Substitutions in a minibinder against a TetR family transcriptional regulator

The target was a TetR family transcriptional regulator from Thermodesulfobacteriota.

Target sequence: MKRDARQAILDAGAELVHRQGFNNTGIKEILDAAGVPKGSFYFYFPSKEAFGLALIEHYRAASAAASGRLLADASVPPLDRLRNFFAGVRGRFADWGCERGCPFGNLAQELADLSPEMRKSLQGSLDAMSERIAGLLREAAERGDLPAGLDPDDTAAFVMDAWEGAILRMKTQKNVEPLLRFERLVCGSLLGMPVPGNGAAGQQKSDRAEPAG

Starting binder sequence: MKEEFDRKWQEVDAIYRELGLPDPSRDHPAKIGGSVPVTEEDLELAEETLEFAREQKAKADAKRR

Predicted structure:
């Protein structure tokens, strides 16, 4: 009983907060969307801040589930895994009409100056994402695929920062061009990745043609 | 009103303490000493929270029979 209602509150709150923001989402609104008894919020979460901390963990779990297999697929070179990850996320944002963005970046912009506890939790989440990228870059370095002079940890932190900035611009422009620019500059210039279909395979193709319909 | 809001949260806190639950009013908006006014929505939330807390206390008391 208590466990099921708590998860219902988290699920409903996660959807609302991702769409409209943490401060713009009321406790009663969450309870109504979750279909749980009125007044039950504090029985499960001692404060809205405690709910926010649980929400950050909820988003972490969802992110890991959505991308974990792709990032861990050892049959694909690590820089290609990273490129594929960004392209996949770009596709999801495009499907959402460039409306929502990254829940971690959204919460950080809204709450980092207002809640030390949530700031610390968000820092941990963003650091974990950066470390995942750093792991891929270390793997690339061991393979000889990483350009000389790039420190994997420092580069991963920058890549993560630039990605969040690109999402911010995507949300204001309402198109994916900032993400495409990120991918071109990071994958092509910074990480030195070959243009797909270029190189040893000998099969250079032009850009993929747009579908007719 | 702030006085009614405070009374309801004091009772919620007492029930939660009796049930061994964390203090729900510790970081609640418009808590005593803050400058943020209590709204009608805040009071409604306090009333609903108190009603739910009383239900949980009644259930716990019934189980001790």
């Amino acid at each position: 009983m208590k466990r099921d209602a708590r998860q219902a509150i988290l699920d409903a709150g996660a959807e609302l907060v991702h769409r409209q923001g943490f401060n713009n989402t009321g406790i009663k609104e969450i309870l109504d969307a979750a279909g749980v008894p009125k007044g039950s919020f504090y029985f499960y979460f001692p404060s809205k801040e405690a709910f926010g901390l649980a929400l950050i963990e909820h988003y972490r779990a969802a992110s890991a589930a959505a991308s974990g297999r792709l990032l861990a697929d050892a049959s694909v070179p690590p820089l290609d895994r990273l490129r594929n990850f960004f392209a996949g996320v770009r596709g999801r944002f495009a499907d959402w009409g460039c409306e929502r963005g990254c829940p971690f970046g959204n919460l950080a912009q809204e709450l980092a100056d207002l809640s030390p506890e949530m700031r610390k939790s968000l820092q941990g989440s963003l650091d974990a994402m950066s470390e995942r990228i750093a792991g891929l870059l270390r793997e690339a370095a061991e393979r000889g695929d990483l350009p000389a002079g790039l420190d994997p940890d420092d580069t991963a932190a920058f890549v993560m920062d630039a990605w969040e900035g690109a999402i911010l611009r995507m949300k204001t422009q309402k198109n994916v061009e900032p993400l495409l620019r990120f991918e071109r500059l990071v994958c092509g210039s910074l990480l030195g990745m070959p243009v797909p279909g270029n190189g040893a395979a000998g099969q250079q193709k032009s850009d993929r043609a747009e579908p007719a319909g | 009103m702030k006085e009614e809001f405070d009374r309801k949260w004091q009772e919620v806190d007492a029930i939660y303490r009796e049930l061994g639950l964390p203090d729900p009013s510790r970081d609640h908006p418009a808590k005593i000493g803050g400058s943020v006014p209590v709204t009608e929505e805040d009071l409604e939330l306090a009333e609903e929270t108190l009603e739910f807390a009383r239900e949980q206390k009644a259930k716990a008391d019934a189980k001790r029979r």

All structures and effects on binding described here were computed, and none has been tested at the bench.

1. Under K8H, the predicted affinity of the binder moved upward. Position 8, in the binder's first helix, made no lasting contact with the target as either lysine or histidine. Elsewhere, binder D27 gained a contact with target K48, so the benefit may have been indirect. K8H became part of the parent sequence.

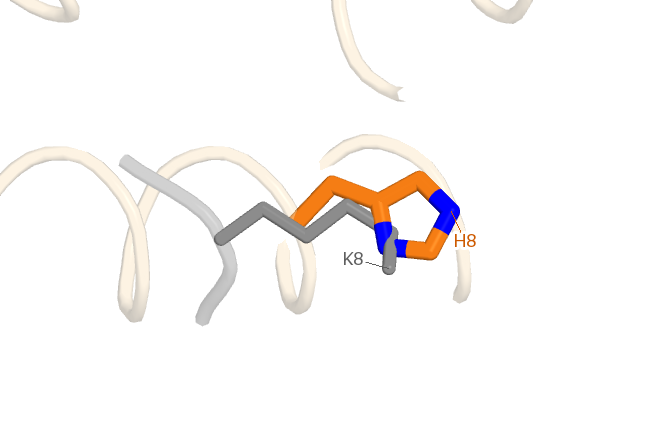
K8H, with the old side chain in gray and the new one in orange; target residues, blue in other close-ups, are too distant to appear. Each close-up shows one of several predicted models, with close polar atoms joined by dashes; some don't hold up in repeat predictions, and the text doesn't count them.

2. When D27F was made in the new parent sequence, predicted binding went down sharply. Binder D27, in the second helix, had hydrogen-bonded to target Y42 and the backbone of target K48 while resting against target Y42, S47 and K48. Phenylalanine, whose side chain cannot make those hydrogen bonds, held none of these contacts. The binder shifted, gaining a backbone hydrogen bond from its S25 to target P46 and contact between its L45 and target Y42, apparently without making up the loss.

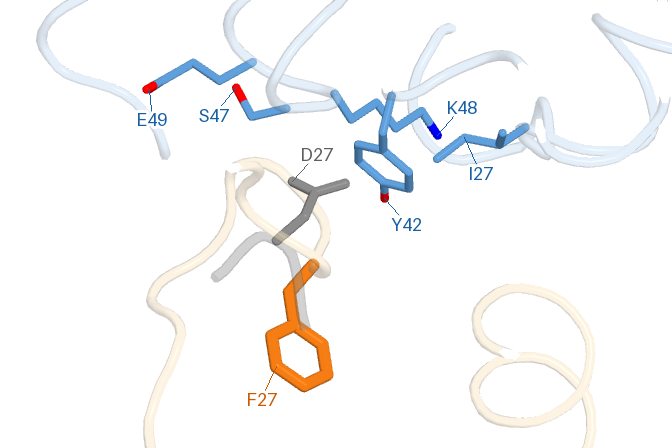
D27F with target I27, Y42, S47, K48 and E49.

3. Swapping in G33S left a much weaker predicted binder. Neither residue at this second-helix position engaged the target steadily, but binder D27 lost its hold on target Y42 and its hydrogen bond to the target K48 backbone. Glycine may have allowed a local geometry that positioned D27 in this particular sequence. The parent sequence stayed as it was.

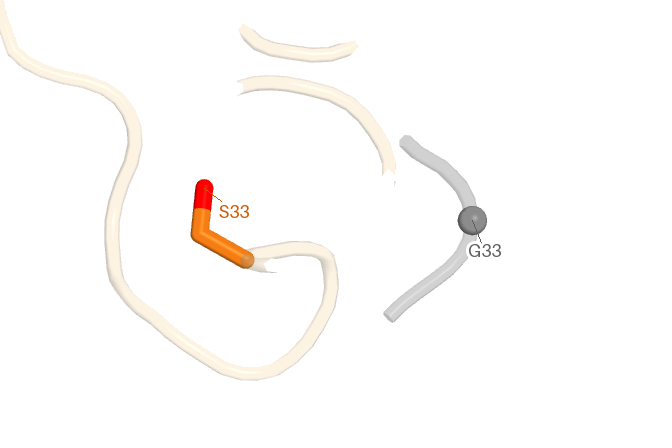
G33S, with the old binder laid onto the new pose and no target residue close enough to draw.

4. Under S35V, modeled affinity moved downward. This binder loop position had no persistent target contact before or after, but binder D27 stopped packing against target K48. The branched valine may have altered the loop enough to disturb D27, and serine was retained.

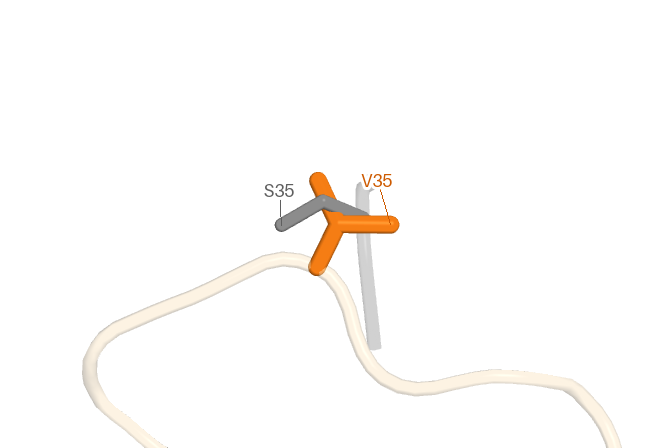
S35V, with the old binder overlaid on the new pose and no target residue in range.

5. With P29A in the binder, predicted binding went up. Neither proline nor alanine touched the target consistently, so the contacts did not explain the gain. Alanine restores a backbone NH and generally suits helices, which may have helped the second helix, where binder D27 and H28 sat. The parent sequence now carried K8H+P29A.

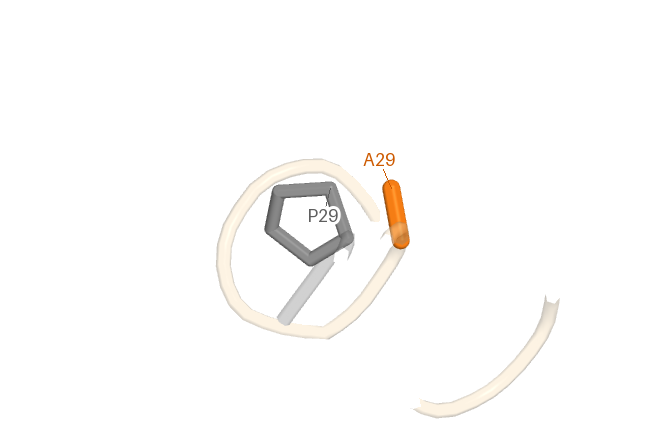
P29A, with no target residue near enough to show.

6. Swapping in D27F+L45I+E48G left a far weaker binder in the prediction. In the parent sequence, D27 made its polar contacts, while in the third helix L45 rested on target I27, and E48 formed a salt bridge with target K28 and lay against target K38. The variant could not be placed reliably on the target, so its contacts were unknown. D27F had already been harmful alone, but the share of each substitution could not be separated, and none was kept.

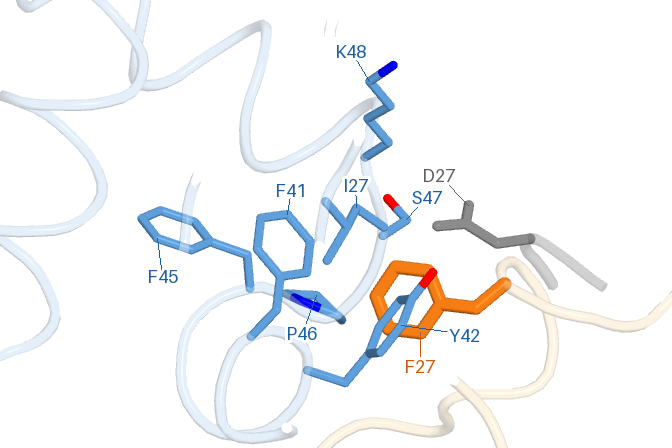
D27F in the variant laid onto the earlier design's pose, with target residues including Y42, P46, S47 and K48.

7. Under V36E, predicted affinity hardly moved. Neither valine nor glutamate at this binder loop position made a stable target contact, which probably explained why the added charge mattered so little. The parent sequence kept valine.

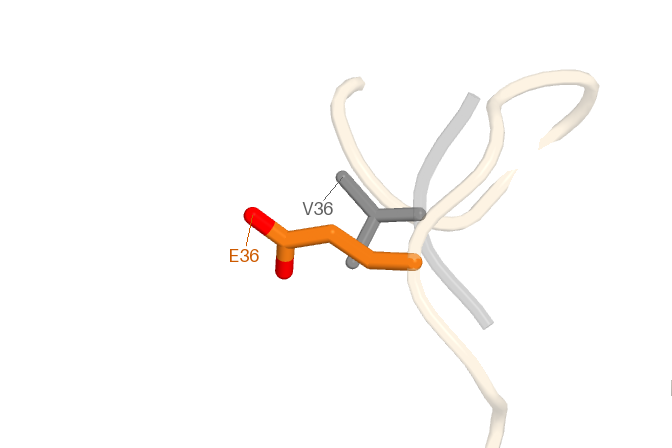
V36E, with no target residue within drawing distance.

8. When L21E+D27E+F52N was made, computed binding went down steeply. Binder loop residue L21 had leaned on target F43, and F52, in the third helix, had covered target P37, G39, S40 and F43. The variant made both positions polar and lengthened the acid that bonded to target Y42 and K48, and no dependable bound arrangement emerged. Losing the nonpolar cover around target F43 was a plausible cause, although this variant could not isolate it. All three were dropped.

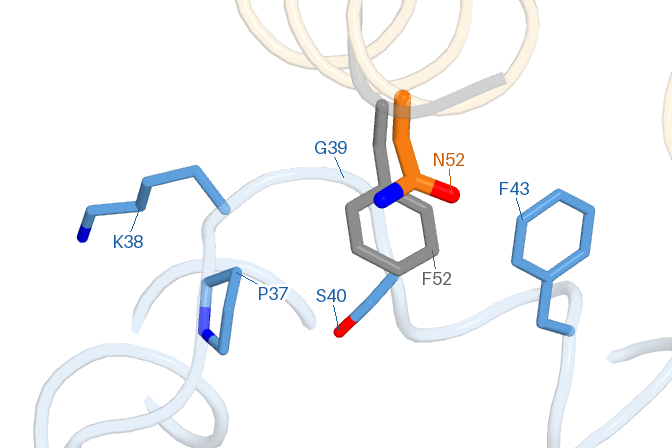
F52N with target P37, K38, G39, S40 and F43.

9. Swapping in Y16A left the binder with much weaker predicted binding. Y16, in the binder's first helix, had packed against target Y42 and F43 and hydrogen-bonded to the F43 backbone, whereas alanine only grazed F43. The binder moved, bringing its I15 and T49 onto target F43 and its L45 onto target Y42. Meanwhile, binder P22 left target P46, binder P24 left target Y42, and binder D27 lost its hydrogen bond to that tyrosine. Y16 appeared to set the binder's orientation and was retained.

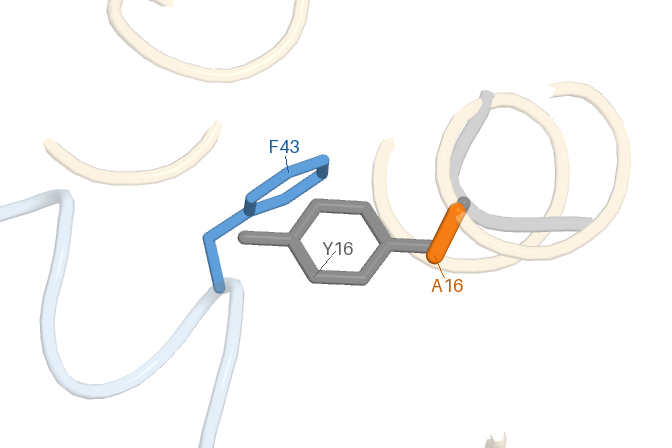
Y16A beside target F43, with the old binder laid onto the new pose.

10. Under L45P, modeled affinity fell a long way. Binder L45 had made a hydrophobic contact with target I27, and the proline variant gave no trustworthy placement on the target. Proline lacks the backbone NH that a helix needs, so it may have distorted the third helix as well as removing the leucine side chain. The parent sequence was unchanged.

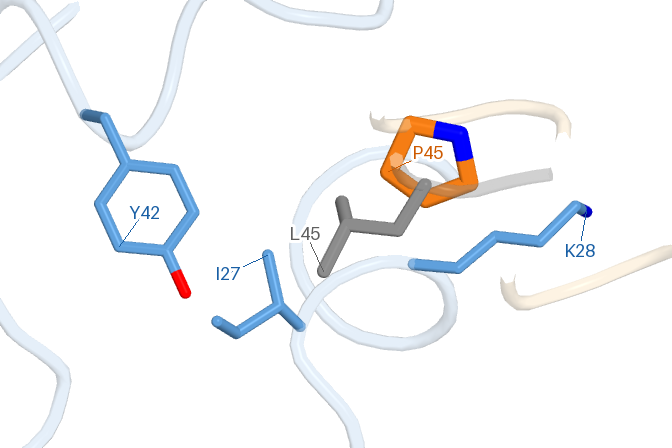
L45P with target I27, K28 and Y42.

11. With D27L in the binder, predicted binding went far down. Leucine resembles aspartate in shape but is nonpolar, and it kept none of the contacts with target Y42, S47 and K48. Binder H28 also lost its hydrogen bond to target Y42, although binder T49 gained contact with that ring. This suggested that position 27 needed hydrogen-bond acceptors, and aspartate stayed.

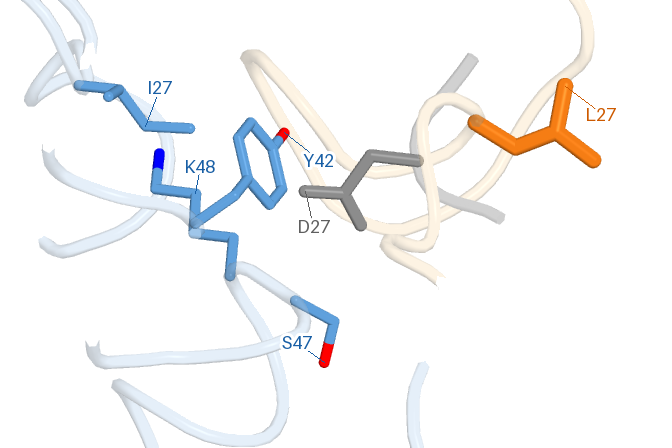
D27L with target I27, Y42, S47 and K48.

12. Swapping in D27F, this time on the parent sequence containing P29A, again left a much weaker predicted binder. Here the ring did settle against target P46 and S47, and binder L45 picked up target Y42. The aspartate's hydrogen bonds to target Y42 and K48 were still missing, and the new packing seemed a poor replacement. The variant was not kept.

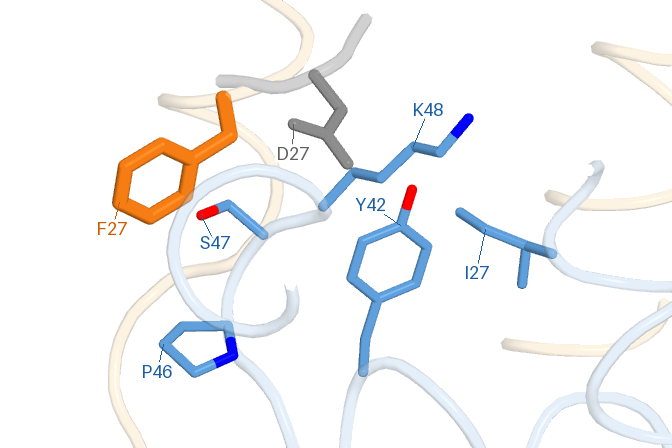
D27F with target I27, Y42, P46, S47 and K48.

13. Under D27E, predicted affinity moved downward, though less than with leucine or phenylalanine. Glutamate preserved the hydrogen bonds to target Y42 and the K48 backbone, along with the packing on target Y42, S47 and K48, so the contacts alone did not account for the drop. Its extra methylene may have added strain or flexibility at a site better matched to aspartate, which remained in place.

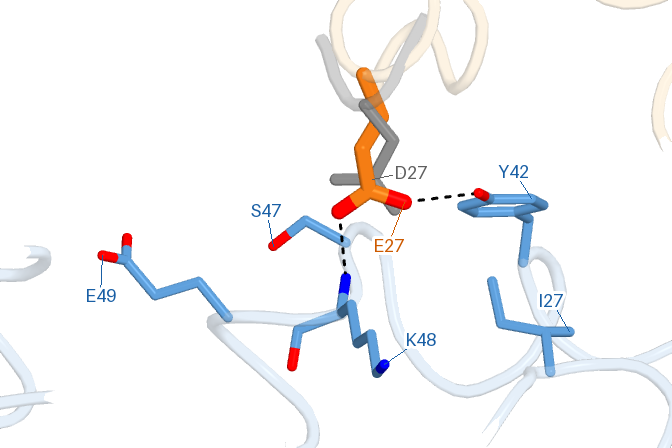
D27E with target I27, Y42, S47, K48 and E49.

14. When H28Y+G33S+V36E was made, predicted binding went up. In the binder's second helix, Y28 hydrogen-bonded to and packed against target Y42, as histidine had, while positions 33 and 36 still made no regular target contact. The larger ring may have fitted better, but H28Y was never tried alone and could not be given the credit. V36E alone had been about neutral, and G33S had been very harmful in an earlier parent sequence, suggesting that its effect depended on the surrounding residues. All three were carried forward.

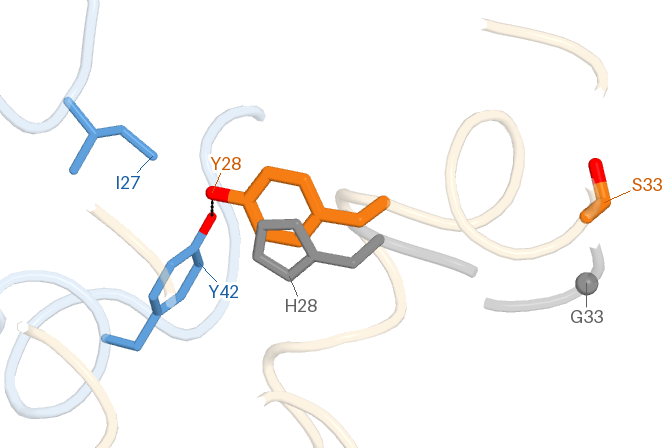
H28Y and G33S with target I27 and Y42.

15. Swapping in Y16K left a far weaker binder in the model. Lysine hydrogen-bonded to the backbone of target Y42 and F43 and still lay against F43, but it lost the tyrosine's packing on target Y42. The binder shifted: its P24 left target Y42, its Y28 lost the hydrogen bond there, and its L45 traded target I27 for Y42. Binder F52 and A53 gained contacts with target Y44 and F43, respectively. Together with Y16A, this suggested that hydrogen bonding alone could not replace the aromatic ring, and the substitution was dropped.

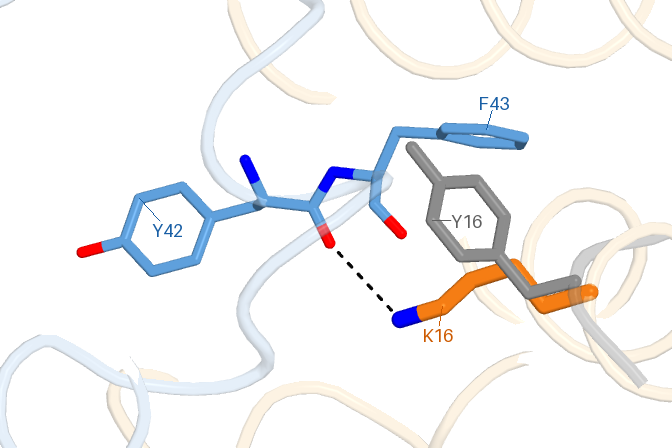
Y16K with target Y42 and F43, with the old binder laid onto the new pose.

The best design overall was variant 14, which carried K8H+H28Y+P29A+G33S+V36E. It was predicted to bind far better than the starting binder, and its interface was modeled with confidence.

Final binder sequence: MKEEFDRHWQEVDAIYRELGLPDPSRDYAAKISGSEPVTEEDLELAEETLEFAREQKAKADAKRR

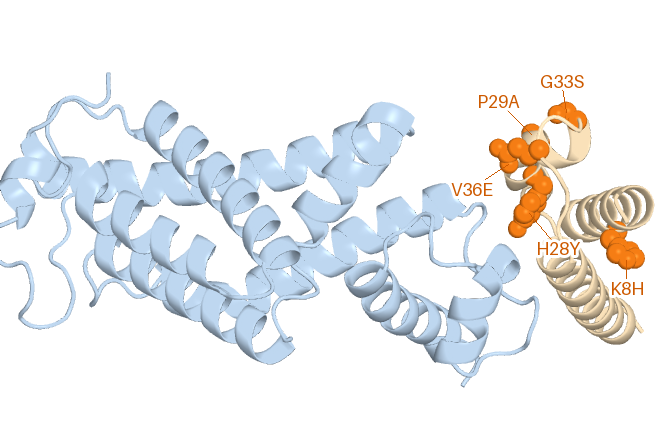
The final complex, with the target in pale blue, the binder in pale orange and the side chains that differ from the start as orange spheres.

Against this target, the predictions favored a binder that surrounded target Y42 and F43 with aromatic and other nonpolar side chains, secured by hydrogen bonds. The clearest preferences were for tyrosine at binder position 16, spanning both rings and bonding to the F43 backbone, and for the short acid aspartate at position 27, bonding to target Y42 and the K48 backbone.

In the best model, binder W9, P24 and Y28 also met target Y42, binder L21, F52 and Q56 enclosed target F43, and binder P22 rested on target P46. Hydrophobic binder L45 covered target I27, and acidic binder E48 paired with target K28. Most of these positions were not varied alone, so their side-chain requirements were less certain.

The predictions disfavored nonpolar or longer side chains at binder position 27, loss of the ring at 16, proline at 45, and combinations that stripped several interface side chains at once. They also rewarded some substitutions without direct target contact, such as K8H and P29A, while penalizing others, so such changes were best judged within the exact sequence that would carry them.